Q: What chemical problem does this site on the lineage-specific thermal regulator protein from Planctomycetota pose?

A: It mixes aromatic rings with positively charged side chains, spread over helices, strands and loops. A binder has to cover the rings while satisfying polar groups that would otherwise face water. All structures and binding outcomes here are computed, and none has been measured.

Q: The target sequence is: MSGFDADLWRGSLEMMVLSALADGPKYGYLIQARLKESSGEKLSLQAGTLYPILHRLEASKLVKARWDEGTGRRRKWYELTAAGRKQLTHQVREWHSFVECIRGVLGSAFEPGMNPA

The starting design, an 80-residue minibinder, is: MSPRDIVEELVSDLFDRAEAGEFGEKQRDDIRWLYKYAVEGLKKIKDPEIRRKLAEELIAVLEKLSPELAKAIRAIFFGQ

Here is the predicted structure of the unmutated complex.
């Protein structure tokens, strides 16, 4: 059970990181802060979770990164590529399909509050 | 991506979190020390014994704050 939950959660986190970049470039702390705000404070990603996701997305060319040279302390900014935007759209559709499949299999057990927050 | 880029990114993240108030006063002092000495200081030190001792002190502080940064600093100063 927890292994399945962890895999589902990991896939959802990648989609959520892509979505946090949909309205423009952000450095890692801003991505975490956006997800925390958007989730009603339910998500608080640690660096050990967030940065491996960002680095994997960069290696897959779904995001691109640039060091900012002009604001004092250097920060690494991430931005969606065109491929990243397409992947986000695709993943959101697949996530909806997955939720509907599980909802059908579980029936009344799929009441609000049954999933971990 | 190089270990040095990872160290700089992770220390910058710790600094942003500290500025946002996510750490206690003692932890903020540790983070300011890490930034000053890990990012800017250790790269300039040439004496291997001094570098080793300082890197070990940095790793000890980091294990509580950021295991990922501790791993990155170990890679930079002790090699892979």
């Amino acid at each position: 059970m927890s292994g399945f939950d962890a895999d589902l959660w990991r896939g959802s986190l990648e989609m959520m990181v892509l979505s946090a970049l949909a309205d423009g470039p952000k450095y890692g702390y801003l991505i975490q802060a956006r997800l925390k705000e958007s989730s009603g404070e339910k998500l608080s990603l640690q660096a050990g979770t967030l940065y491996p996701i960002l680095h994997r997305l960069e290696a897959s060319k779904l995001v691109k990164a640039r060091w900012d040279e002009g604001t004092g302390r250097r920060r690494k900014w991430y931005e969606l590529t065109a491929a990243g935007r397409k992947q986000l759209t695709h993943q959101v559709r697949e996530w909806h399909s997955f939720v509907e499949c599980i909802r059908g299999v579980l029936g009344s057990a799929f009441e609000p509050g049954m999933n971990p927050a | 991506m190089s270990p040095r880029d990872i160290v700089e990114e992770l220390v910058s993240d710790l600094f942003d979190r500290a500025e946002a108030g996510e750490f206690g006063e003692k932890q903020r002092d540790d983070i300011r020390w890490l930034y000053k000495y890990a990012v800017e200081g250790l790269k300039k030190i040439k004496d291997p014994e001094i570098r080793r001792k300082l890197a070990e002190e940095l790793i000890a502080v980091l294990e509580k704050l950021s295991p990922e940064l501790a791993k990155a600093i170990r890679a930079i100063f002790f090699g892979q």

Does V7A, in the binder's first helix, reduce its hold on the target?

A: No, the predicted hold is about the same. Neither valine nor alanine makes steady contact with the target, so the starting design remains the incumbent, the best so far.

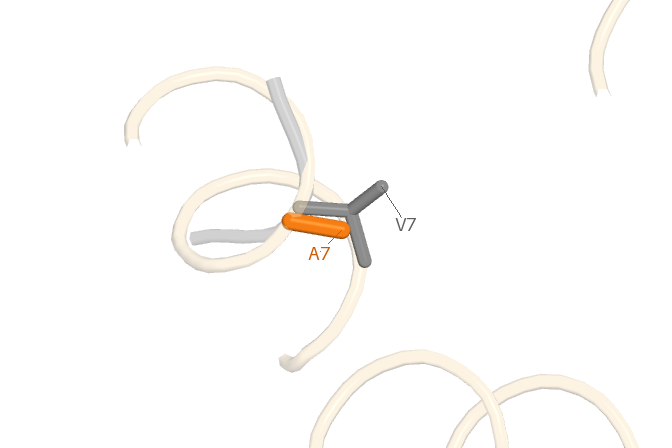
V7A has no target residue close enough to draw; close-ups show old side chains in gray, new ones in orange and target residues in blue. Throughout, dashed lines are the polar contacts of just the one model drawn; the description keeps to bonds found in a majority of the models.

Q: Does S12A, in the same helix, give the target a stronger partner than the incumbent?

A: No, a far weaker one is predicted, with no reliable binding arrangement. Binder S12 hydrogen bonds to target R73 through both side chain and backbone. Alanine lacks the hydroxyl, which suggests that this small polar group is an important anchor.

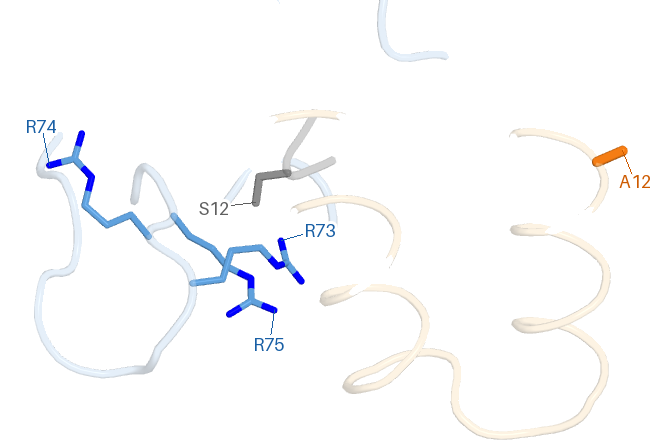
S12A, laid onto the incumbent's pose, beside target R73, R74 and R75.

Q: Is the design a worse binder after E8I+D13I?

A: Yes, it is predicted to bind far worse, and its placement becomes uncertain. In the first helix, E8 lies against target W67 and forms a salt bridge with R74, while D13 touches and hydrogen bonds to target Y51. Isoleucine can make neither polar interaction, though either mutation could be responsible.

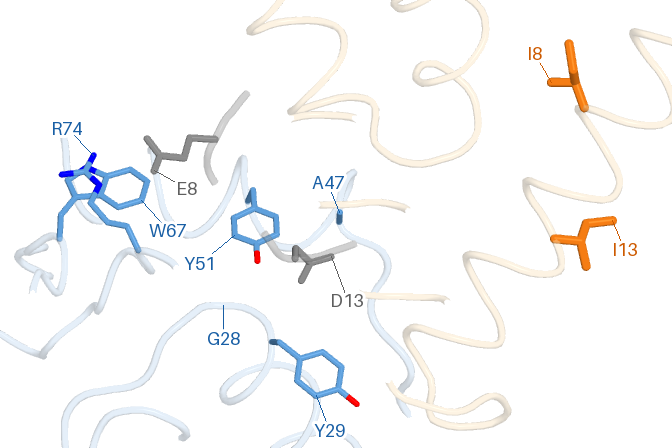
E8I+D13I, laid onto the incumbent's pose, with target residues including Y51, W67 and R74.

Q: Does E9R loosen the binder's grip?

A: Yes, the modelled grip is far weaker, with no dependable docking. From the first helix, E9 nestles among target Y51, W67, K76 and Y78, hydrogen bonding to H55 and Y78. Arginine probably fits badly because it is longer, donates hydrogen bonds instead of accepting them, and brings positive charge near K76.

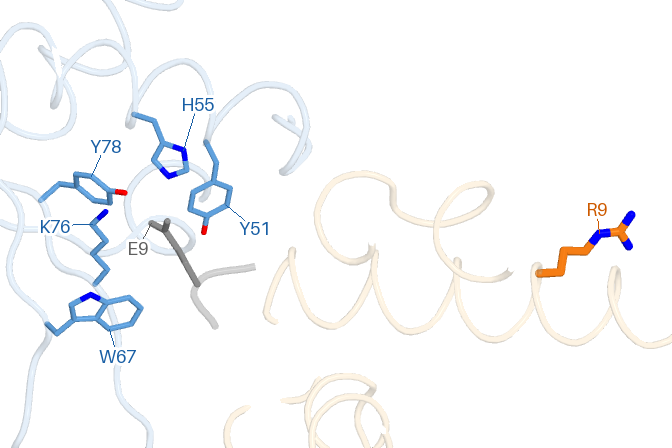
E9R, laid onto the incumbent's pose, among target Y51, H55, W67, K76 and Y78.

Q: Does E9Y+L10W make a stronger partner?

A: No, the prediction is a far weaker one, without a convincing pose. The pair replaces E9's hydrogen-bonding carboxylate and the neighboring leucine, which rests on target Y51. Two large rings may crowd this patch, but their effects cannot be separated.

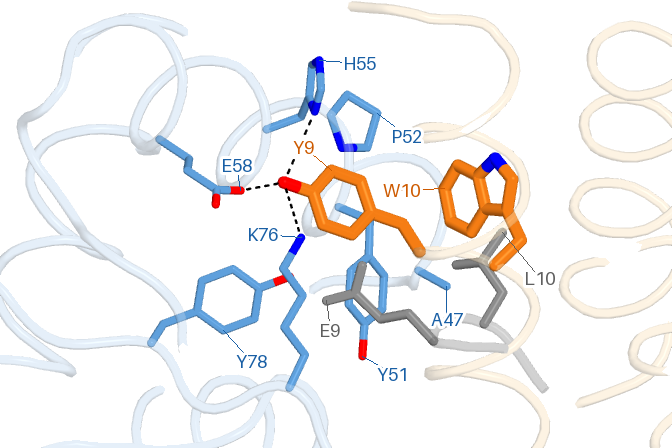
E9Y+L10W with target residues including Y51, H55, K76 and Y78.

Q: Does the design bind worse with E8T+E9M?

A: Yes, far worse in the prediction, which finds no trustworthy complex. Threonine cannot replace E8's salt bridge to target R74, and methionine is poorly suited to E9's hydrogen bonds with target H55 and Y78. Either loss could contribute.

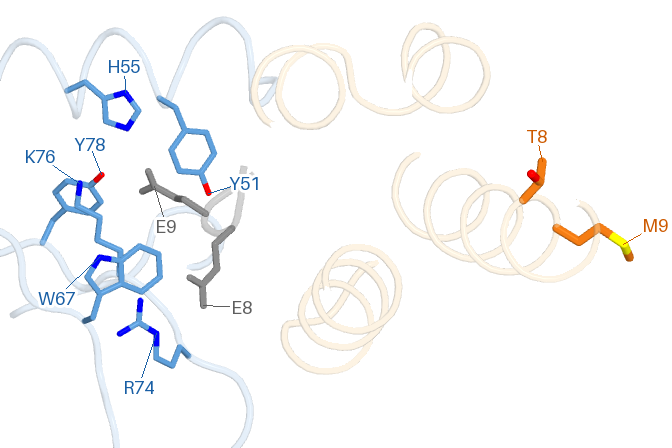
E8T+E9M, laid onto the incumbent's pose, with target residues including H55, R74 and Y78.

Q: Does I6T+D16E, also in the first helix, reduce the hold?

A: Yes, the computed hold drops sharply, and the binding position is unresolved. I6 only grazes target H55, whereas D16 contacts target Y29 and forms salt bridges with R73 and R75. Glutamate keeps the charge but extends it by one carbon, which might upset the geometry. I6T could also be at fault.

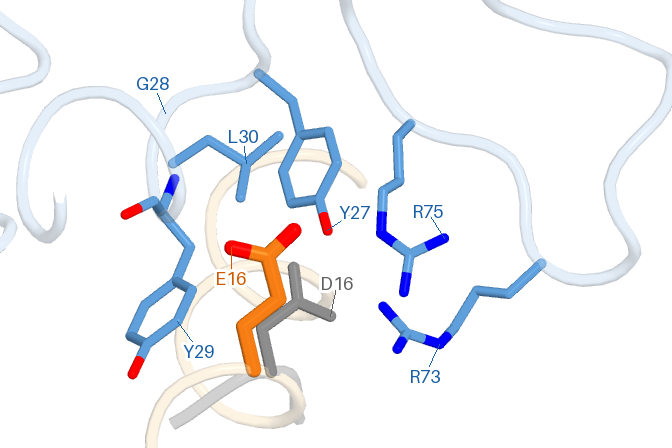
D16E from I6T+D16E, laid onto the incumbent's pose, near target Y29, R73 and R75.

Q: Does R17Y, one position further along, offer the target a stronger partner?

A: Yes, a far stronger one is predicted. The arginine lies against target Y29 and hydrogen bonds to the backbone of L45. Tyrosine keeps the Y29 contact and bonds to target Q32 instead. Elsewhere, binder E9 and E19 gain salt bridges to target K76 and R75 respectively, and binder S12 gains contact with target W67. A ring with a polar tip plausibly seats the helix better, while removing positive charge near a basic surface. This design becomes the incumbent.

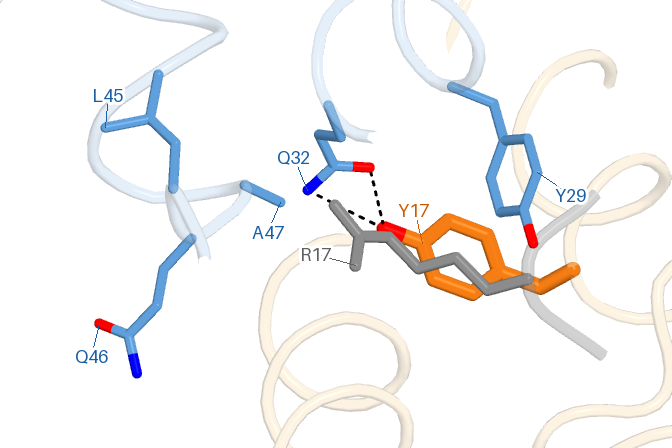
R17Y with target residues including Y29, Q32 and L45.

Q: Is it a worse binder after E22S, in the loop following that helix?

A: No, predicted binding is about the same. E22 hydrogen bonds to target Y29 in the starting design but has no lasting target contact in the incumbent, and serine has none either. The mutation is not kept.

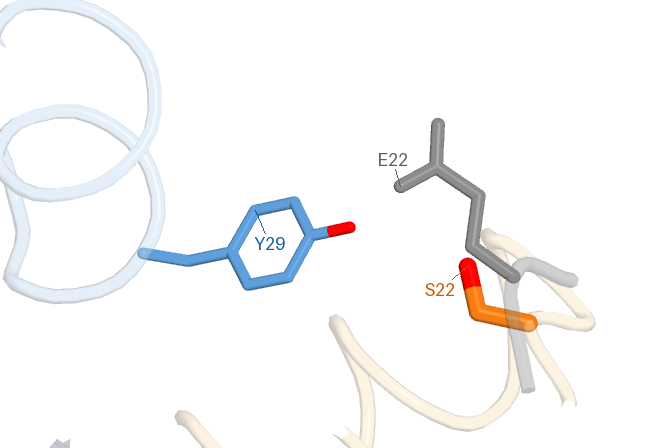
E22S near target Y29.

Q: Does Q27Y+W33Y, in the binder's second helix, weaken the hold?

A: Yes, the predicted hold is reduced. Binder position 27 merely brushes target K36 with either side chain. W33 covers target A47, G48, Y51 and P52, while the smaller tyrosine covers only the first two. Binder E22 gains a hydrogen bond to target Y29, but binder S12, K26 and D30 each lose an interaction. Reduced coverage may matter, although this pair cannot establish that.

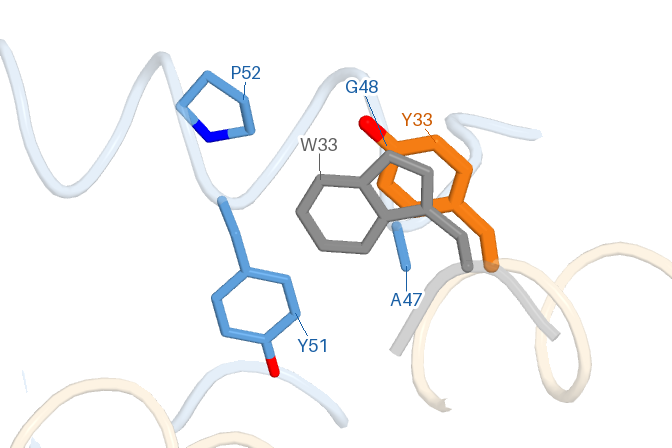
W33Y from Q27Y+W33Y, beside target A47, G48, Y51 and P52.

Q: Does D16L+D30Y give the target a stronger partner?

A: No, a far weaker one is expected. Leucine still touches target Y27 and R75 but gives up both of D16's salt bridges. In the second helix, tyrosine touches target Q32, Q46 and A47 without D30's hydrogen bonds to Q32 and the A47 backbone. Binder S12 also loses its bonds to target R73. Nonpolar contact apparently cannot make up for these combined losses.

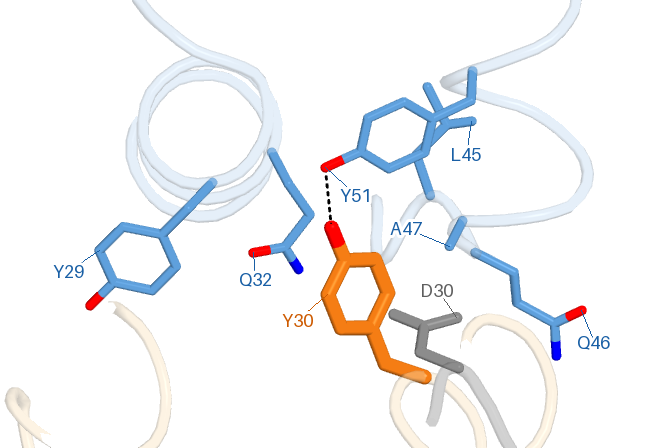
D30Y from D16L+D30Y, with target residues including Q32, Q46 and A47.

Q: Is binding worse after Q27Y+W33A?

A: Yes, it is modelled as worse. Binder Y27 makes no consistent contact, and A33 touches only target Q46, abandoning the patch that tryptophan covers. Binder E22 and D30 find new partners, but D13 no longer rests against target Y51. The exposed patch is a plausible cause, though Q27Y is present in both designs that alter W33 so far.

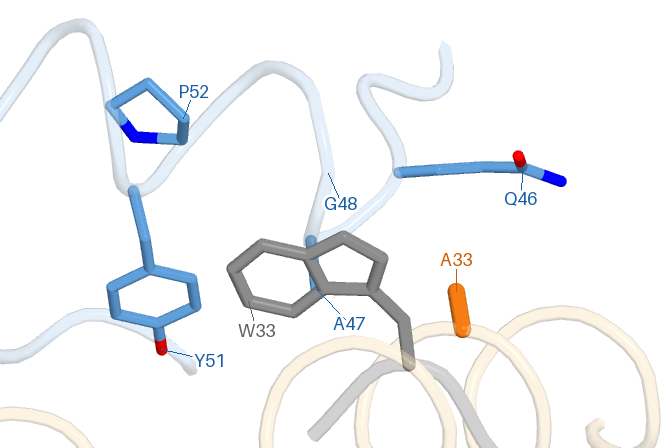
W33A from Q27Y+W33A, beside target Q46, A47, G48, Y51 and P52.

Q: Does D5E+L10M, back in the first helix, reduce the hold?

A: No, the predicted hold becomes firmer. D5 hydrogen bonds to target W67 and pairs with K76, whereas E5 has no persistent contact. M10 rests on target Y51, as leucine does. Flexible methionine might fit the ring better, but the contacts do not explain the gain, and neither mutation is isolated. Both join R17Y in the new incumbent.

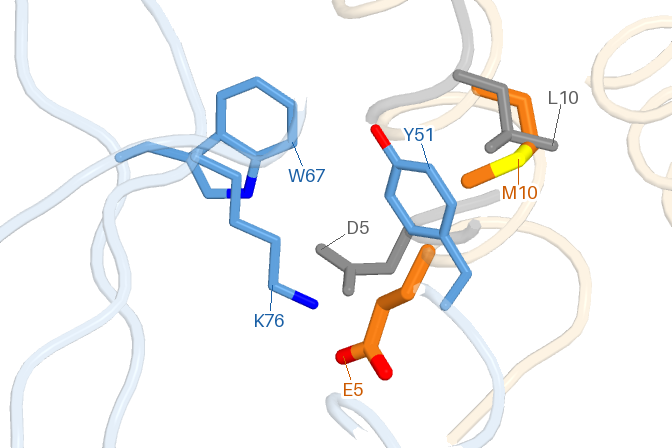
D5E+L10M with target Y51, W67 and K76.

Q: Does F15S+D29E make a stronger partner than that incumbent?

A: No, an about equivalent one is predicted. Serine at first-helix position 15 still touches target R73, so the ring seems dispensable in this combination. In the second helix, binder D29 hardly reaches target Q46, while glutamate hydrogen bonds to it. Binder K26 and Y37 also add contacts, without a net benefit, and the incumbent stays.

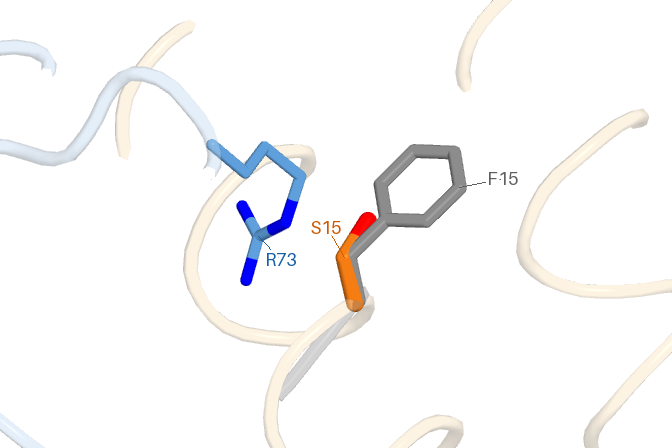
F15S from F15S+D29E, beside target R73.

Q: Is the design a worse binder with W33Y alone?

A: No, it is predicted to bind about the same. Tyrosine covers target A47, G48 and Y51 but misses P52, while binder Y37 gains contact and a hydrogen bond with target H55. A smaller ring can apparently serve. This casts suspicion on Q27Y in the earlier pairs, although the background now includes D5E+L10M. The incumbent keeps W33.

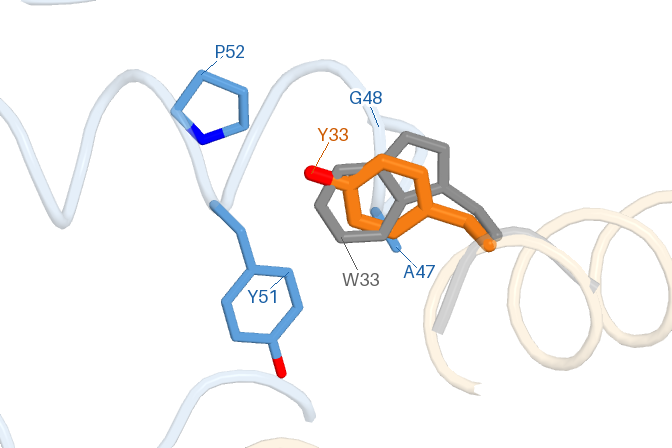
W33Y beside target A47, G48, Y51 and P52.

Q: Does Y17H+D30F loosen the grip?

A: Yes, the predicted grip is far weaker, and no credible pose emerges. Binder Y17 and D30 both hydrogen bond to target Q32, and they also contact target Y29 and A47 respectively. Histidine has a shorter reach, and phenylalanine's side chain has no polar group. Disturbing both partners of Q32 may be costly, but each mutation's share is unknown.

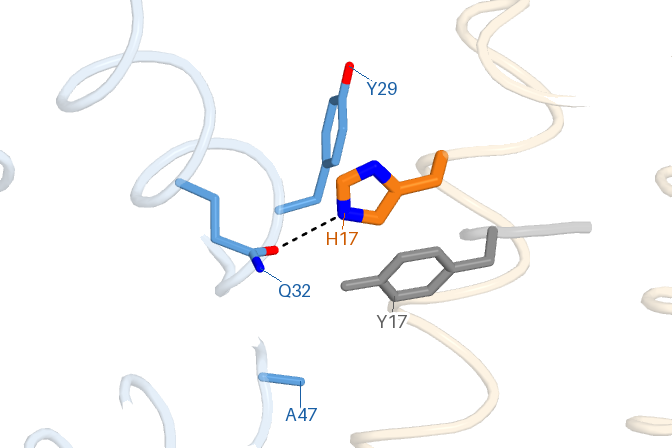
Y17H from Y17H+D30F, near target Y29, Q32 and A47.

Q: Does E9Q give the target a stronger partner?

A: No, computed binding is about equal. Glutamine keeps the hydrogen bond to target Y78 and replaces the K76 salt bridge with a hydrogen bond. It touches target W67 instead of Y51 and loses the H55 bond. Set beside E9R, this suggests that size and hydrogen bonding matter more than negative charge here. The incumbent keeps E9.

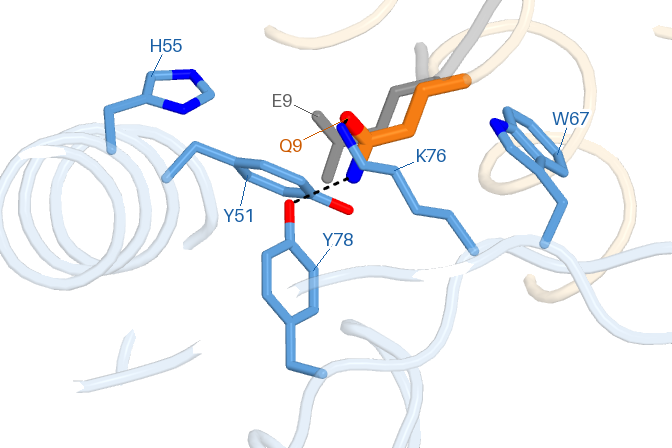
E9Q among target Y51, H55, W67, K76 and Y78.

Q: Is the design a worse binder after D16Y?

A: Yes, it is predicted to bind worse. Tyrosine touches target Y27 and R75 and hydrogen bonds to R75, but both of aspartate's salt bridges disappear. Binder S12 and E19 also lose their bonds to target R73. A compact acid here seems to organize the neighboring interactions as well as its own.

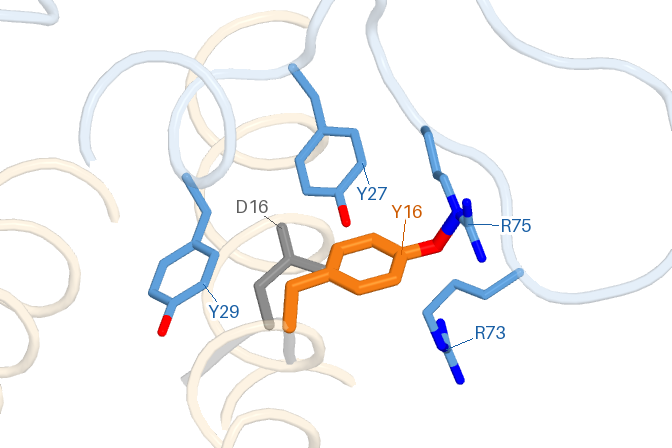
D16Y with target Y27, Y29, R73 and R75.

Q: Which design comes out best overall?

A: The one carrying D5E+L10M+R17Y, which has a confidently modelled interface and is predicted to bind far better than the start.

Its sequence is: MSPREIVEEMVSDLFDYAEAGEFGEKQRDDIRWLYKYAVEGLKKIKDPEIRRKLAEELIAVLEKLSPELAKAIRAIFFGQ

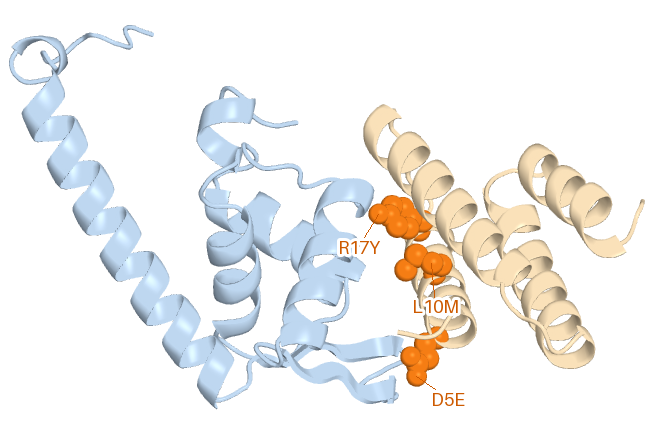
The whole final complex, with the target pale blue, the binder pale orange and side chains that differ from the start as orange spheres.

Q: What does this target want from a binder?

A: The predictions favor a first helix that meets the target's basic residues with closely fitted polar groups. Binder position 12 wants serine's hydroxyl for target R73, and 16 wants aspartate for target R73 and R75, supported by binder E19. Position 9 takes glutamate or glutamine toward target K76 and Y78. Tyrosine at 17, against target Y29 and bonded to Q32, gives the clearest gain.

Around target Y51, the favored design places M10 and D13, plus W33 and L34 from its second helix. Tyrosine also serves at 33, and M10 is supported only together with E5. Binder D30 bonds to target Q32 and A47; like E8 and D13, it seems worth keeping, though the evidence comes from paired mutations. Binder positions 7 and 22 tolerate smaller side chains.

The predictions argue against arginine at 9, removing the hydroxyl at 12, a bulky ring at 16, and trading the interface's bonded acids for hydrophobic side chains.